# Swapping side chains on a nanobody against a bacterial AP2 domain-containing protein

The starting design is a 124-residue nanobody that sits against a strand and the following helix of its target, a bacterial AP2 domain-containing protein.

Target: MDSLIHEFAKQIRDADGHLYKARVLGRQRGDGTWIGWIEFSPRGTGGVVRRTKRETTQPSRNALRYWASGVQQTYLEGALERALHA

Starting nanobody: QVQLQESGGGLVQPGGSLRLSCAASGRTSGDYLMGWFRQAPGKGREFVASIFWIGGFTDYTDSVKGRFTISRDNAKNTMYLQMNNLKPEDTATYYCARPTPFAPDYTRGGWDHWGQGTQVTVSS

The two are predicted to dock like this:
Amino acid sequence: MDSLIHEFAKQIRDADGHLYKARVLGRQRGDGTWIGWIEFSPRGTGGVVRRTKRETTQPSRNALRYWASGVQQTYLEGALERALHA
Amino acid sequence: QVQLQESGGGLVQPGGSLRLSCAASGRTSGDYLMGWFRQAPGKGREFVASIFWIGGFTDYTDSVKGRFTISRDNAKNTMYLQMNNLKPEDTATYYCARPTPFAPDYTRGGWDHWGQGTQVTVSS
């Protein structure tokens, strides 16, 4: 169902200094294309996993993985903000 | 600037085989993805197969698994698509493509490095 596409090596902080691990998940749609989104897992205890909505649509699993390989820290910062306010 | 040129298309009977080539020129660094797409008349461009150049990981659309094989030759900077057991529904213009990392959405025309295409026609 949902597939792990990419795990980011660097952790990311929110505005309050909480650390998260980020990863790209994906799913194949009925038309064969792949959608991807970003999941943020809090480091430590007591936190809730947060997710963005769809960030991208790519033509294959490899294409989604390649998209993820180009994600920059500044994009992840914006994505975390989107996930926290979702 | 990467340039892509397809070749090897033609007319073939059902059950036949063809090998497509995609010659790449220009500088590249690190691992990168290349792929084959096809477009039949009146239809959108459809993913066929892709390969990571260095890592070698492949994927294929379901309708070609077991019949098509993607490969590459580093010395010639060329990607290949071996197409066996061809069927009339494989008739299309075949394109090679090289997306950028973090490419914009495919459905919004975000891929911008395509070859000119080579015609494959499968007919009796």

The nanobody's CDR3 loop follows the target's strand at Thr56 to Gln58 and reaches its helix at Trp67. CDR1 and CDR2 meet the helix around the target's Asn62 and Tyr66, while framework Phe37 and Phe47 cover the target's Pro59.

All structures, and every verdict on whether binding rises, falls or holds, are computed rather than measured. Each candidate is compared with the parent, the best design so far. Numbering is sequential along each chain, and residues are the nanobody's unless assigned to the target.

## 1. Thr58Ser/Phe102Trp/Asp105Val

Thr58 in CDR2 grazes the target's Asn62. In CDR3, Phe102 lies against the target's Trp67, Gly70, Val71 and Tyr75, while Asp105 forms a salt bridge with its Arg54 and hydrogen bonds with its Thr56 and Thr57. Could you say whether this candidate attaches better?

No, it is predicted to attach less well. Trp102 covers the same patch, but Val105 finds no steady partner, and neighbouring backbone bonds to the strand disappear. Losing the carboxylate is a likely cause.

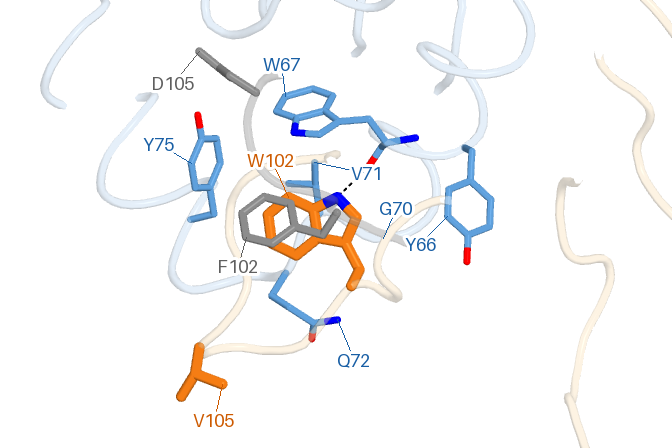
Phe102Trp and Asp105Val, overlaid on the new pose near the target's Trp67 and Tyr75, with old side chains gray, new ones orange and target residues blue. The close-ups each come from a single predicted structure, whose polar contacts are dashed; the description keeps to bonds found in a majority of the models.

## 2. Asp31Leu/Pro101Gln/Tyr106Met

Asp31 in CDR1 brushes the target's Tyr66, and Pro101 in CDR3 rests on it. Tyr106 pairs backbones with the target's Thr57 and covers its Gln58 and Pro59. Do these swaps weaken the interaction?

Yes, the predicted interaction is far weaker. No reliable pose emerges, though trading two rings for flexible chains may loosen CDR3.

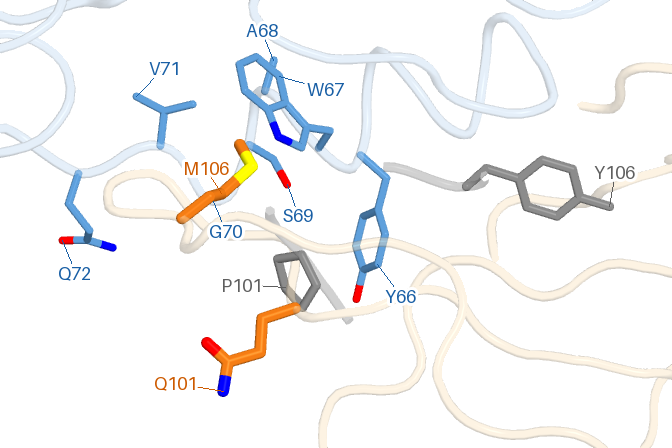
Tyr106Met and Pro101Gln, laid onto the parent's pose, with the target's Tyr66 to Gln72.

## 3. Phe57Asp/Trp111Tyr

Phe57 in CDR2 bonds to the target's Asn62 through its backbone. Trp111 in CDR3 hydrogen-bonds to the target's Gln58 and touches its Pro59 and Ala63. Is this candidate predicted to bind more strongly?

Yes, it appears to, and it becomes the parent. Asp57 forms a salt bridge with the target's Arg65, while Tyr111 keeps only the proline contact and Ser50 loses its bond to the target's Asn62. The new charge pair probably outweighs those losses.

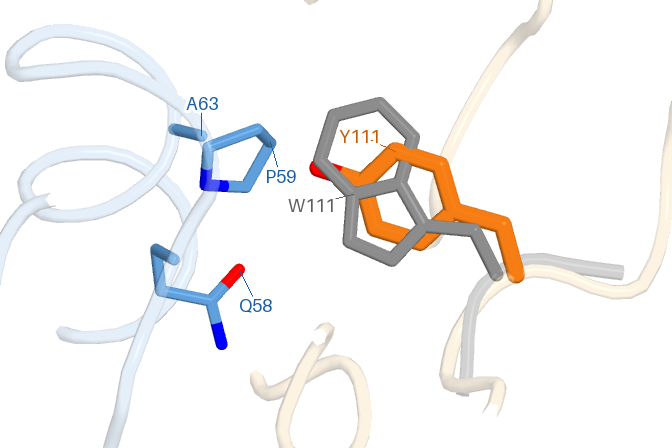
Trp111Tyr beside the target's Gln58, Pro59 and Ala63.

## 4. Tyr32Ile/Phe102Val

Tyr32 in CDR1 skims the target's Tyr66, and Phe102 covers the patch from its Trp67 to Tyr75. True or false: this candidate would outperform the parent.

False, it is predicted to underperform badly. Ile32 settles against the target's Tyr66 and CDR3 gains backbone bonds, but Val102 reaches only the target's Gly70 and Val71. Valine seems too short to meet the aromatic rings there.

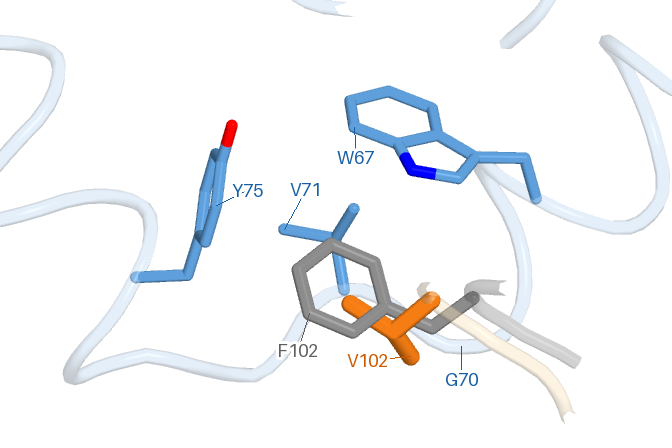
Phe102Val with the target's Trp67, Gly70, Val71 and Tyr75.

## 5. Ser50Arg/Pro99Trp

Ser50 in CDR2 lightly touches the target's Ser60 and Asn62, and Pro99 in CDR3 leans on its Tyr66. Do these swaps make the nanobody stickier?

No, it is modelled as much less sticky, without a dependable pose. Both replacements are far larger and may crowd the interface.

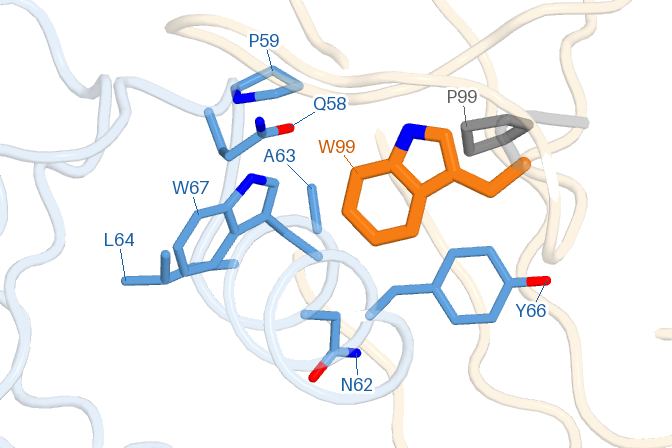
Pro99Trp, laid onto the parent's pose, near the target's Ala63 and Tyr66.

## 6. Phe52Leu/Pro99Met

Phe52 in CDR2 spans the target's Asn62, Arg65 and Tyr66, and Pro99 meets the same tyrosine. Does this pair make a better binder?

No, a much worse one is predicted. Met99 adds contact with the target's Ala63, but Leu52 hardly reaches the helix, suggesting that the broad ring is missed.

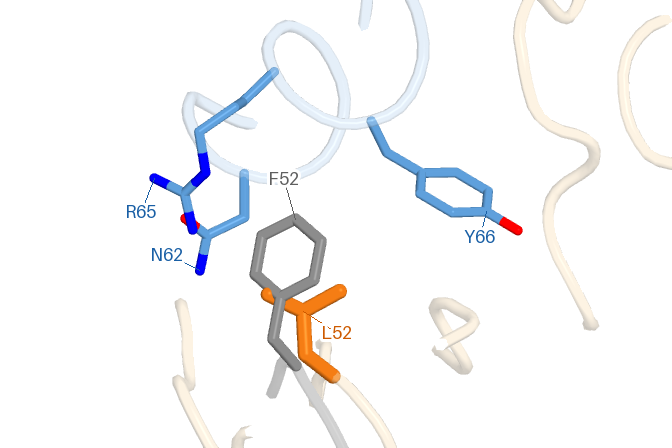
Phe52Leu opposite the target's Asn62, Arg65 and Tyr66.

## 7. Phe52Val/Pro99Ser

Phe52 and Pro99 both press against the target's Tyr66. Would you say the nanobody attaches better after these swaps?

No, it is expected to attach far less well, and its placement is uncertain. Shrinking one side chain and making the other polar probably strips nonpolar cover from that tyrosine.

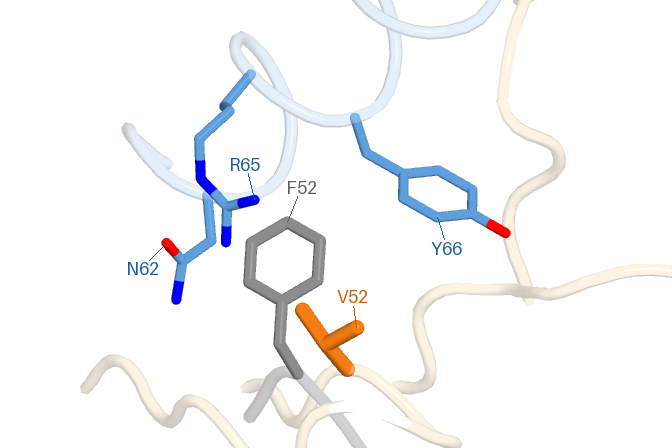
Phe52Val facing the target's Asn62, Arg65 and Tyr66.

## 8. Asp59Gln/Ala103Tyr/Pro104Asp

Asp59 in CDR2 hydrogen-bonds to the target's backbone at Arg61 and Asn62. In CDR3, Ala103's backbone bonds to the target's Gln58, which Pro104 grazes. Does this combination weaken the interaction?

Yes, the predicted weakening is severe, and no trustworthy pose remains. Aspartate suits the exposed backbone amides at the start of a helix, so its removal may matter, as may reshaping CDR3.

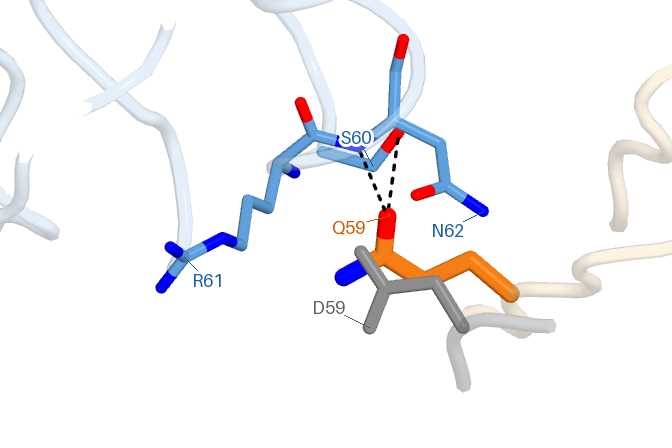
Asp59Gln near the target's Ser60, Arg61 and Asn62.

## 9. Phe52Leu/Asp105His/Tyr106Asn

Phe52 lies on the target's helix, Asp105 pairs with its Arg54, and Tyr106 covers its Gln58 and Pro59. Is this candidate predicted to bind more strongly?

No, it appears to bind far more weakly and cannot be placed reliably. Two rings and a charge go together, so the blame cannot be divided.

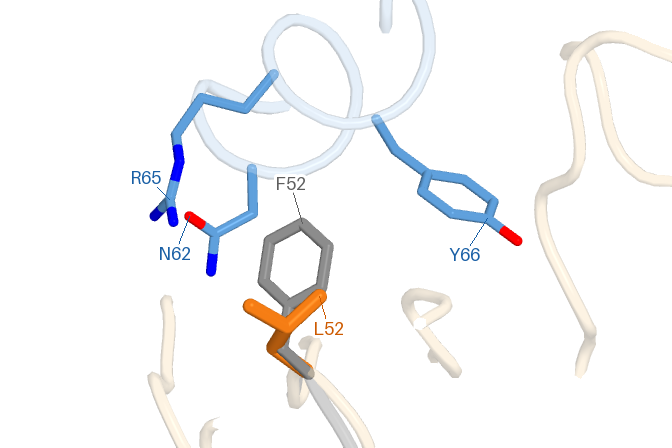
Phe52Leu, laid onto the parent's pose, with the target's Asn62, Arg65 and Tyr66.

## 10. Pro99Leu/Tyr106Trp/Arg108Glu

Pro99 touches the target's Tyr66, Tyr106 lies along its Thr57 to Pro59, and Arg108 in CDR3 has no steady partner. True or false: this candidate would outperform the parent.

True, it is predicted to, and all three swaps carry forward. Leu99 reaches the target's Ala63 as well as its Tyr66, Trp106 keeps the tyrosine's contacts, and Glu108 stays free. Asp59 loses its bond to the target's Arg61. Fuller nonpolar contact may help, but no swap is tested alone.

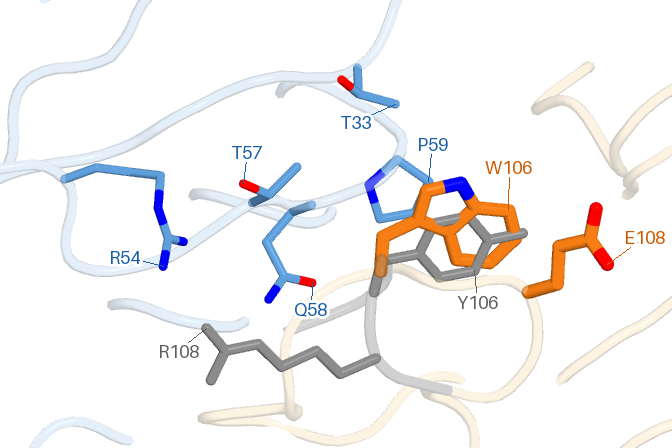
Tyr106Trp and Arg108Glu near the target's Thr57, Gln58 and Pro59.

## 11. Thr107Gly/Tyr111Trp/Asp112Gly

In CDR3, Thr107 and Asp112 make no lasting target contact, while Tyr111 rests on the target's Pro59. Do these swaps make the nanobody stickier?

Yes, it is modelled as stickier and becomes the parent. Trp111 restores the hydrogen bond to the target's Gln58, and Phe52 touches its Arg65, although Phe102 loses a backbone bond to its Trp67. The restored bond may explain the gain, or the glycines, which contact nothing steadily, may let the loop settle.

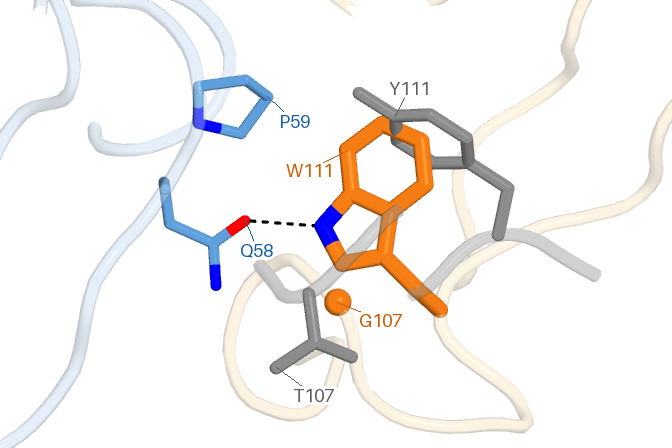
Tyr111Trp and Thr107Gly with the target's Gln58 and Pro59.

## 12. Leu99Val/Phe102Leu/Asp105Asn

Leu99 and Phe102 lie against the target's helix, and Asp105 bridges to its Arg54. Do these swaps make a better binder?

No, the prediction is a far worse one, with no convincing pose. Although conservative on paper, they trim nonpolar surface and remove a charge, which probably loosens both sides of CDR3's grip.

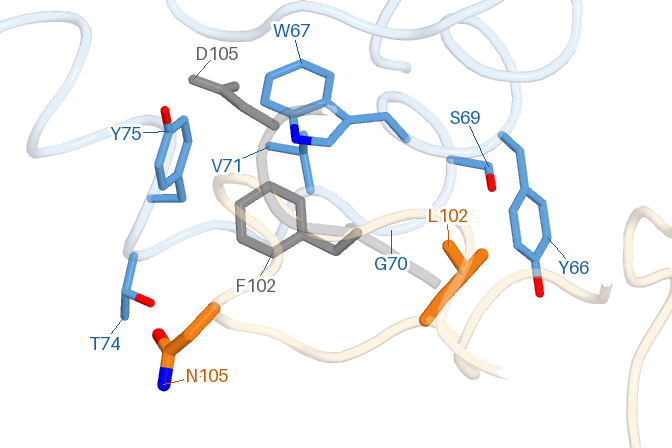
Phe102Leu and Asp105Asn, laid onto the parent's pose, near the target's Trp67, Val71 and Tyr75.

## 13. Tyr32Lys/Phe52Trp/Asp105Tyr

Tyr32 brushes the target's Tyr66, Phe52 sits against it, and Asp105 holds the target's strand. Can you tell whether this candidate attaches better?

No, predicted attachment is much poorer and the pose is unresolved. Tyrosine cannot replace the salt bridge, and tryptophan may be too bulky at 52.

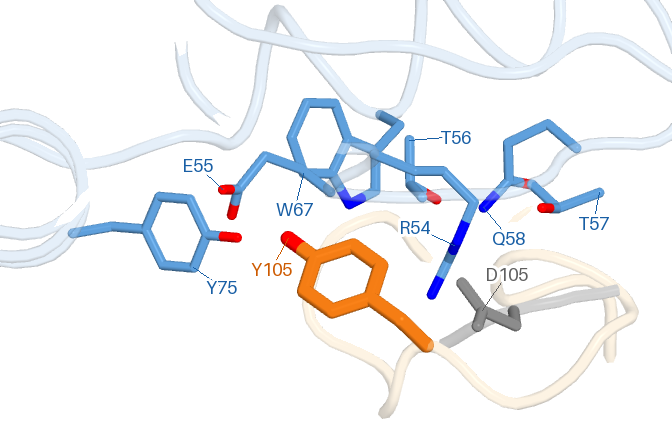
Asp105Tyr, laid onto the parent's pose, beside the target's Arg54 to Gln58.

## 14. Asp31Asn/Asp105Glu/Trp106Tyr

Asp31 skims the target's Tyr66, Asp105 bonds to its Arg54, Thr56 and Thr57, and Trp106 covers its Gln58 and Pro59. Do these swaps weaken the interaction?

Yes, the computed interaction is far weaker. Asn31 and Tyr106 preserve the old contacts. Glu105 keeps the salt bridge but loses the hydrogen bond to the target's Thr56, and Phe52 slips off the target's Arg65. Side-chain length may matter at 105, though these modest changes hardly explain so large a drop.

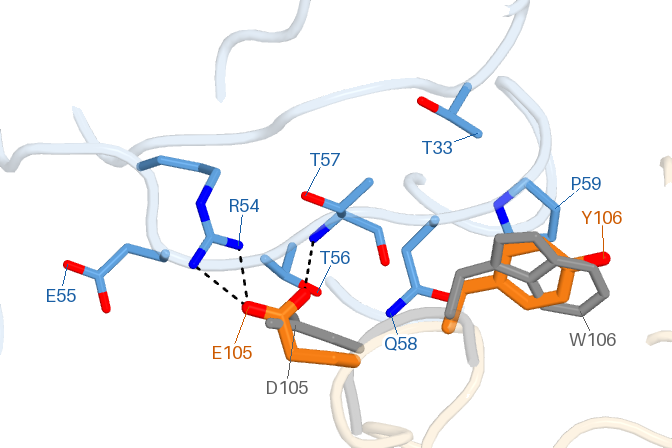
Asp105Glu and Trp106Tyr along the target's Arg54 to Pro59.

## 15. Asp57Arg/Leu99Phe/Asp105Lys

Asp57 and Asp105 pair with the target's Arg65 and Arg54 respectively, while Leu99 meets its Ala63 and Tyr66. Is this candidate predicted to bind more strongly?

No, it appears far weaker, with no credible pose. Positive charges would now face both arginines, making repulsion a likely cause and obscuring any effect of Phe99.

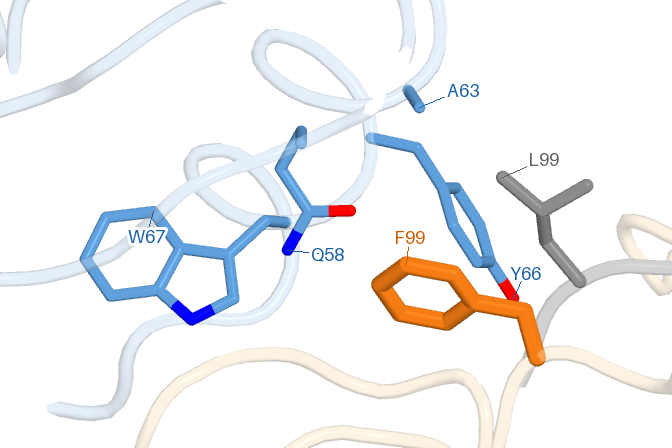
Leu99Phe near the target's Ala63, Tyr66 and Trp67.

## 16. Thr58Asn/Asp105Asn

Thr58 just reaches the target's Asn62, and Asp105 bonds to its Arg54, Thr56 and Thr57. True or false: this candidate would outperform the parent.

False, it is expected to underperform. Asn58 remains peripheral, and Asn105 retains only the bond to the backbone of the target's Thr57. Asparagine nearly matches aspartate's shape, so the loss points toward the missing charge.

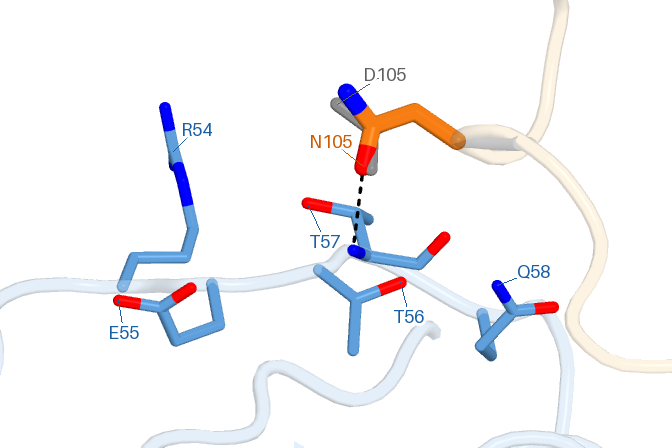
Asp105Asn beside the target's Arg54, Thr56 and Thr57.

## 17. Asp57Phe/Thr100Ser/Trp106Tyr

Asp57 pairs with the target's Arg65, Thr100 in CDR3 grazes its Tyr66, and Trp106 follows its strand. Do these swaps make the nanobody stickier?

No, it is predicted to be less sticky. Ser100 and Tyr106 keep the old contacts, while Phe57 trades the salt bridge for a backbone bond to the target's Asn62. This supports aspartate at 57, although the smaller ring at 106 may also contribute.

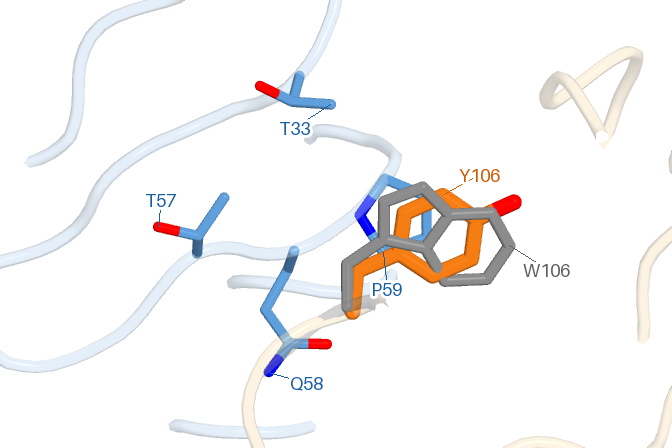
Trp106Tyr with the target's Thr57, Gln58 and Pro59.

## 18. Leu33Met/Leu99Ile/Phe102Pro

Leu33 in CDR1 touches the target's Asn62, Ala63 and Tyr66, Leu99 shares the last two, and Phe102 covers the patch around the target's Trp67. Do these swaps make a better binder?

No, a much worse one is predicted. Met33 keeps leucine's contacts, Ile99 bonds through its backbone to the target's Tyr66 but leaves its Ala63, and Pro102 has no steady contact. Vacating the aromatic patch is probably the main cost.

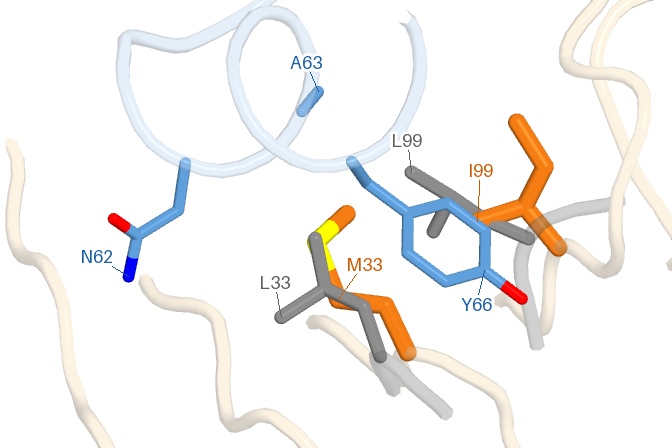
Leu33Met and Leu99Ile against the target's Asn62, Ala63 and Tyr66.

## What this target wants

The best design is candidate 11, carrying Phe57Asp/Pro99Leu/Tyr106Trp/Thr107Gly/Arg108Glu/Asp112Gly relative to the start. It is predicted to bind far better than the starting nanobody, with a confidently modelled interface.

Final nanobody: QVQLQESGGGLVQPGGSLRLSCAASGRTSGDYLMGWFRQAPGKGREFVASIFWIGGDTDYTDSVKGRFTISRDNAKNTMYLQMNNLKPEDTATYYCARLTPFAPDWGEGGWGHWGQGTQVTVSS

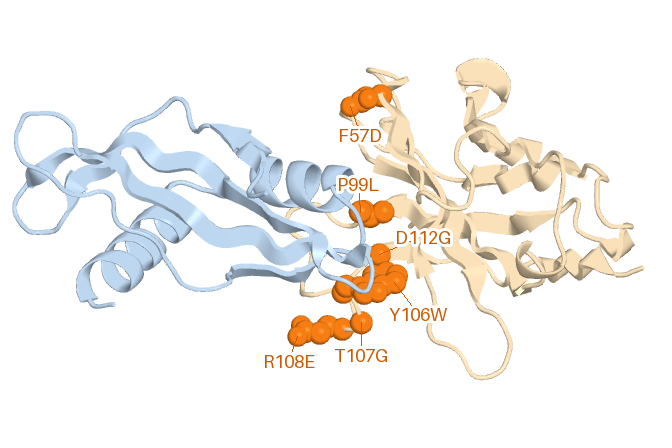
The final complex, with the target pale blue, the nanobody pale orange and side chains that differ from the start as orange spheres.

The predictions favor aspartates at 57 and 105, facing the target's Arg65 and Arg54, and at 59, against the start of its helix. Every candidate that replaces Asp105 loses ground, even with glutamate.

They also favor close nonpolar cover: Phe102 on the patch around the target's Trp67 and Tyr75, and Leu33, Phe52 and Leu99 around its Tyr66. Trp106 and Trp111 suit the target's Gln58 and Pro59, supported by framework Phe37 and Phe47 and by CDR3 backbone bonds to the strand.

Because swaps come in groups, these preferences are inferences. The predictions argue against smaller side chains at 52 and 102, crowding at 50 and 99, and positive charges opposite the target's arginines.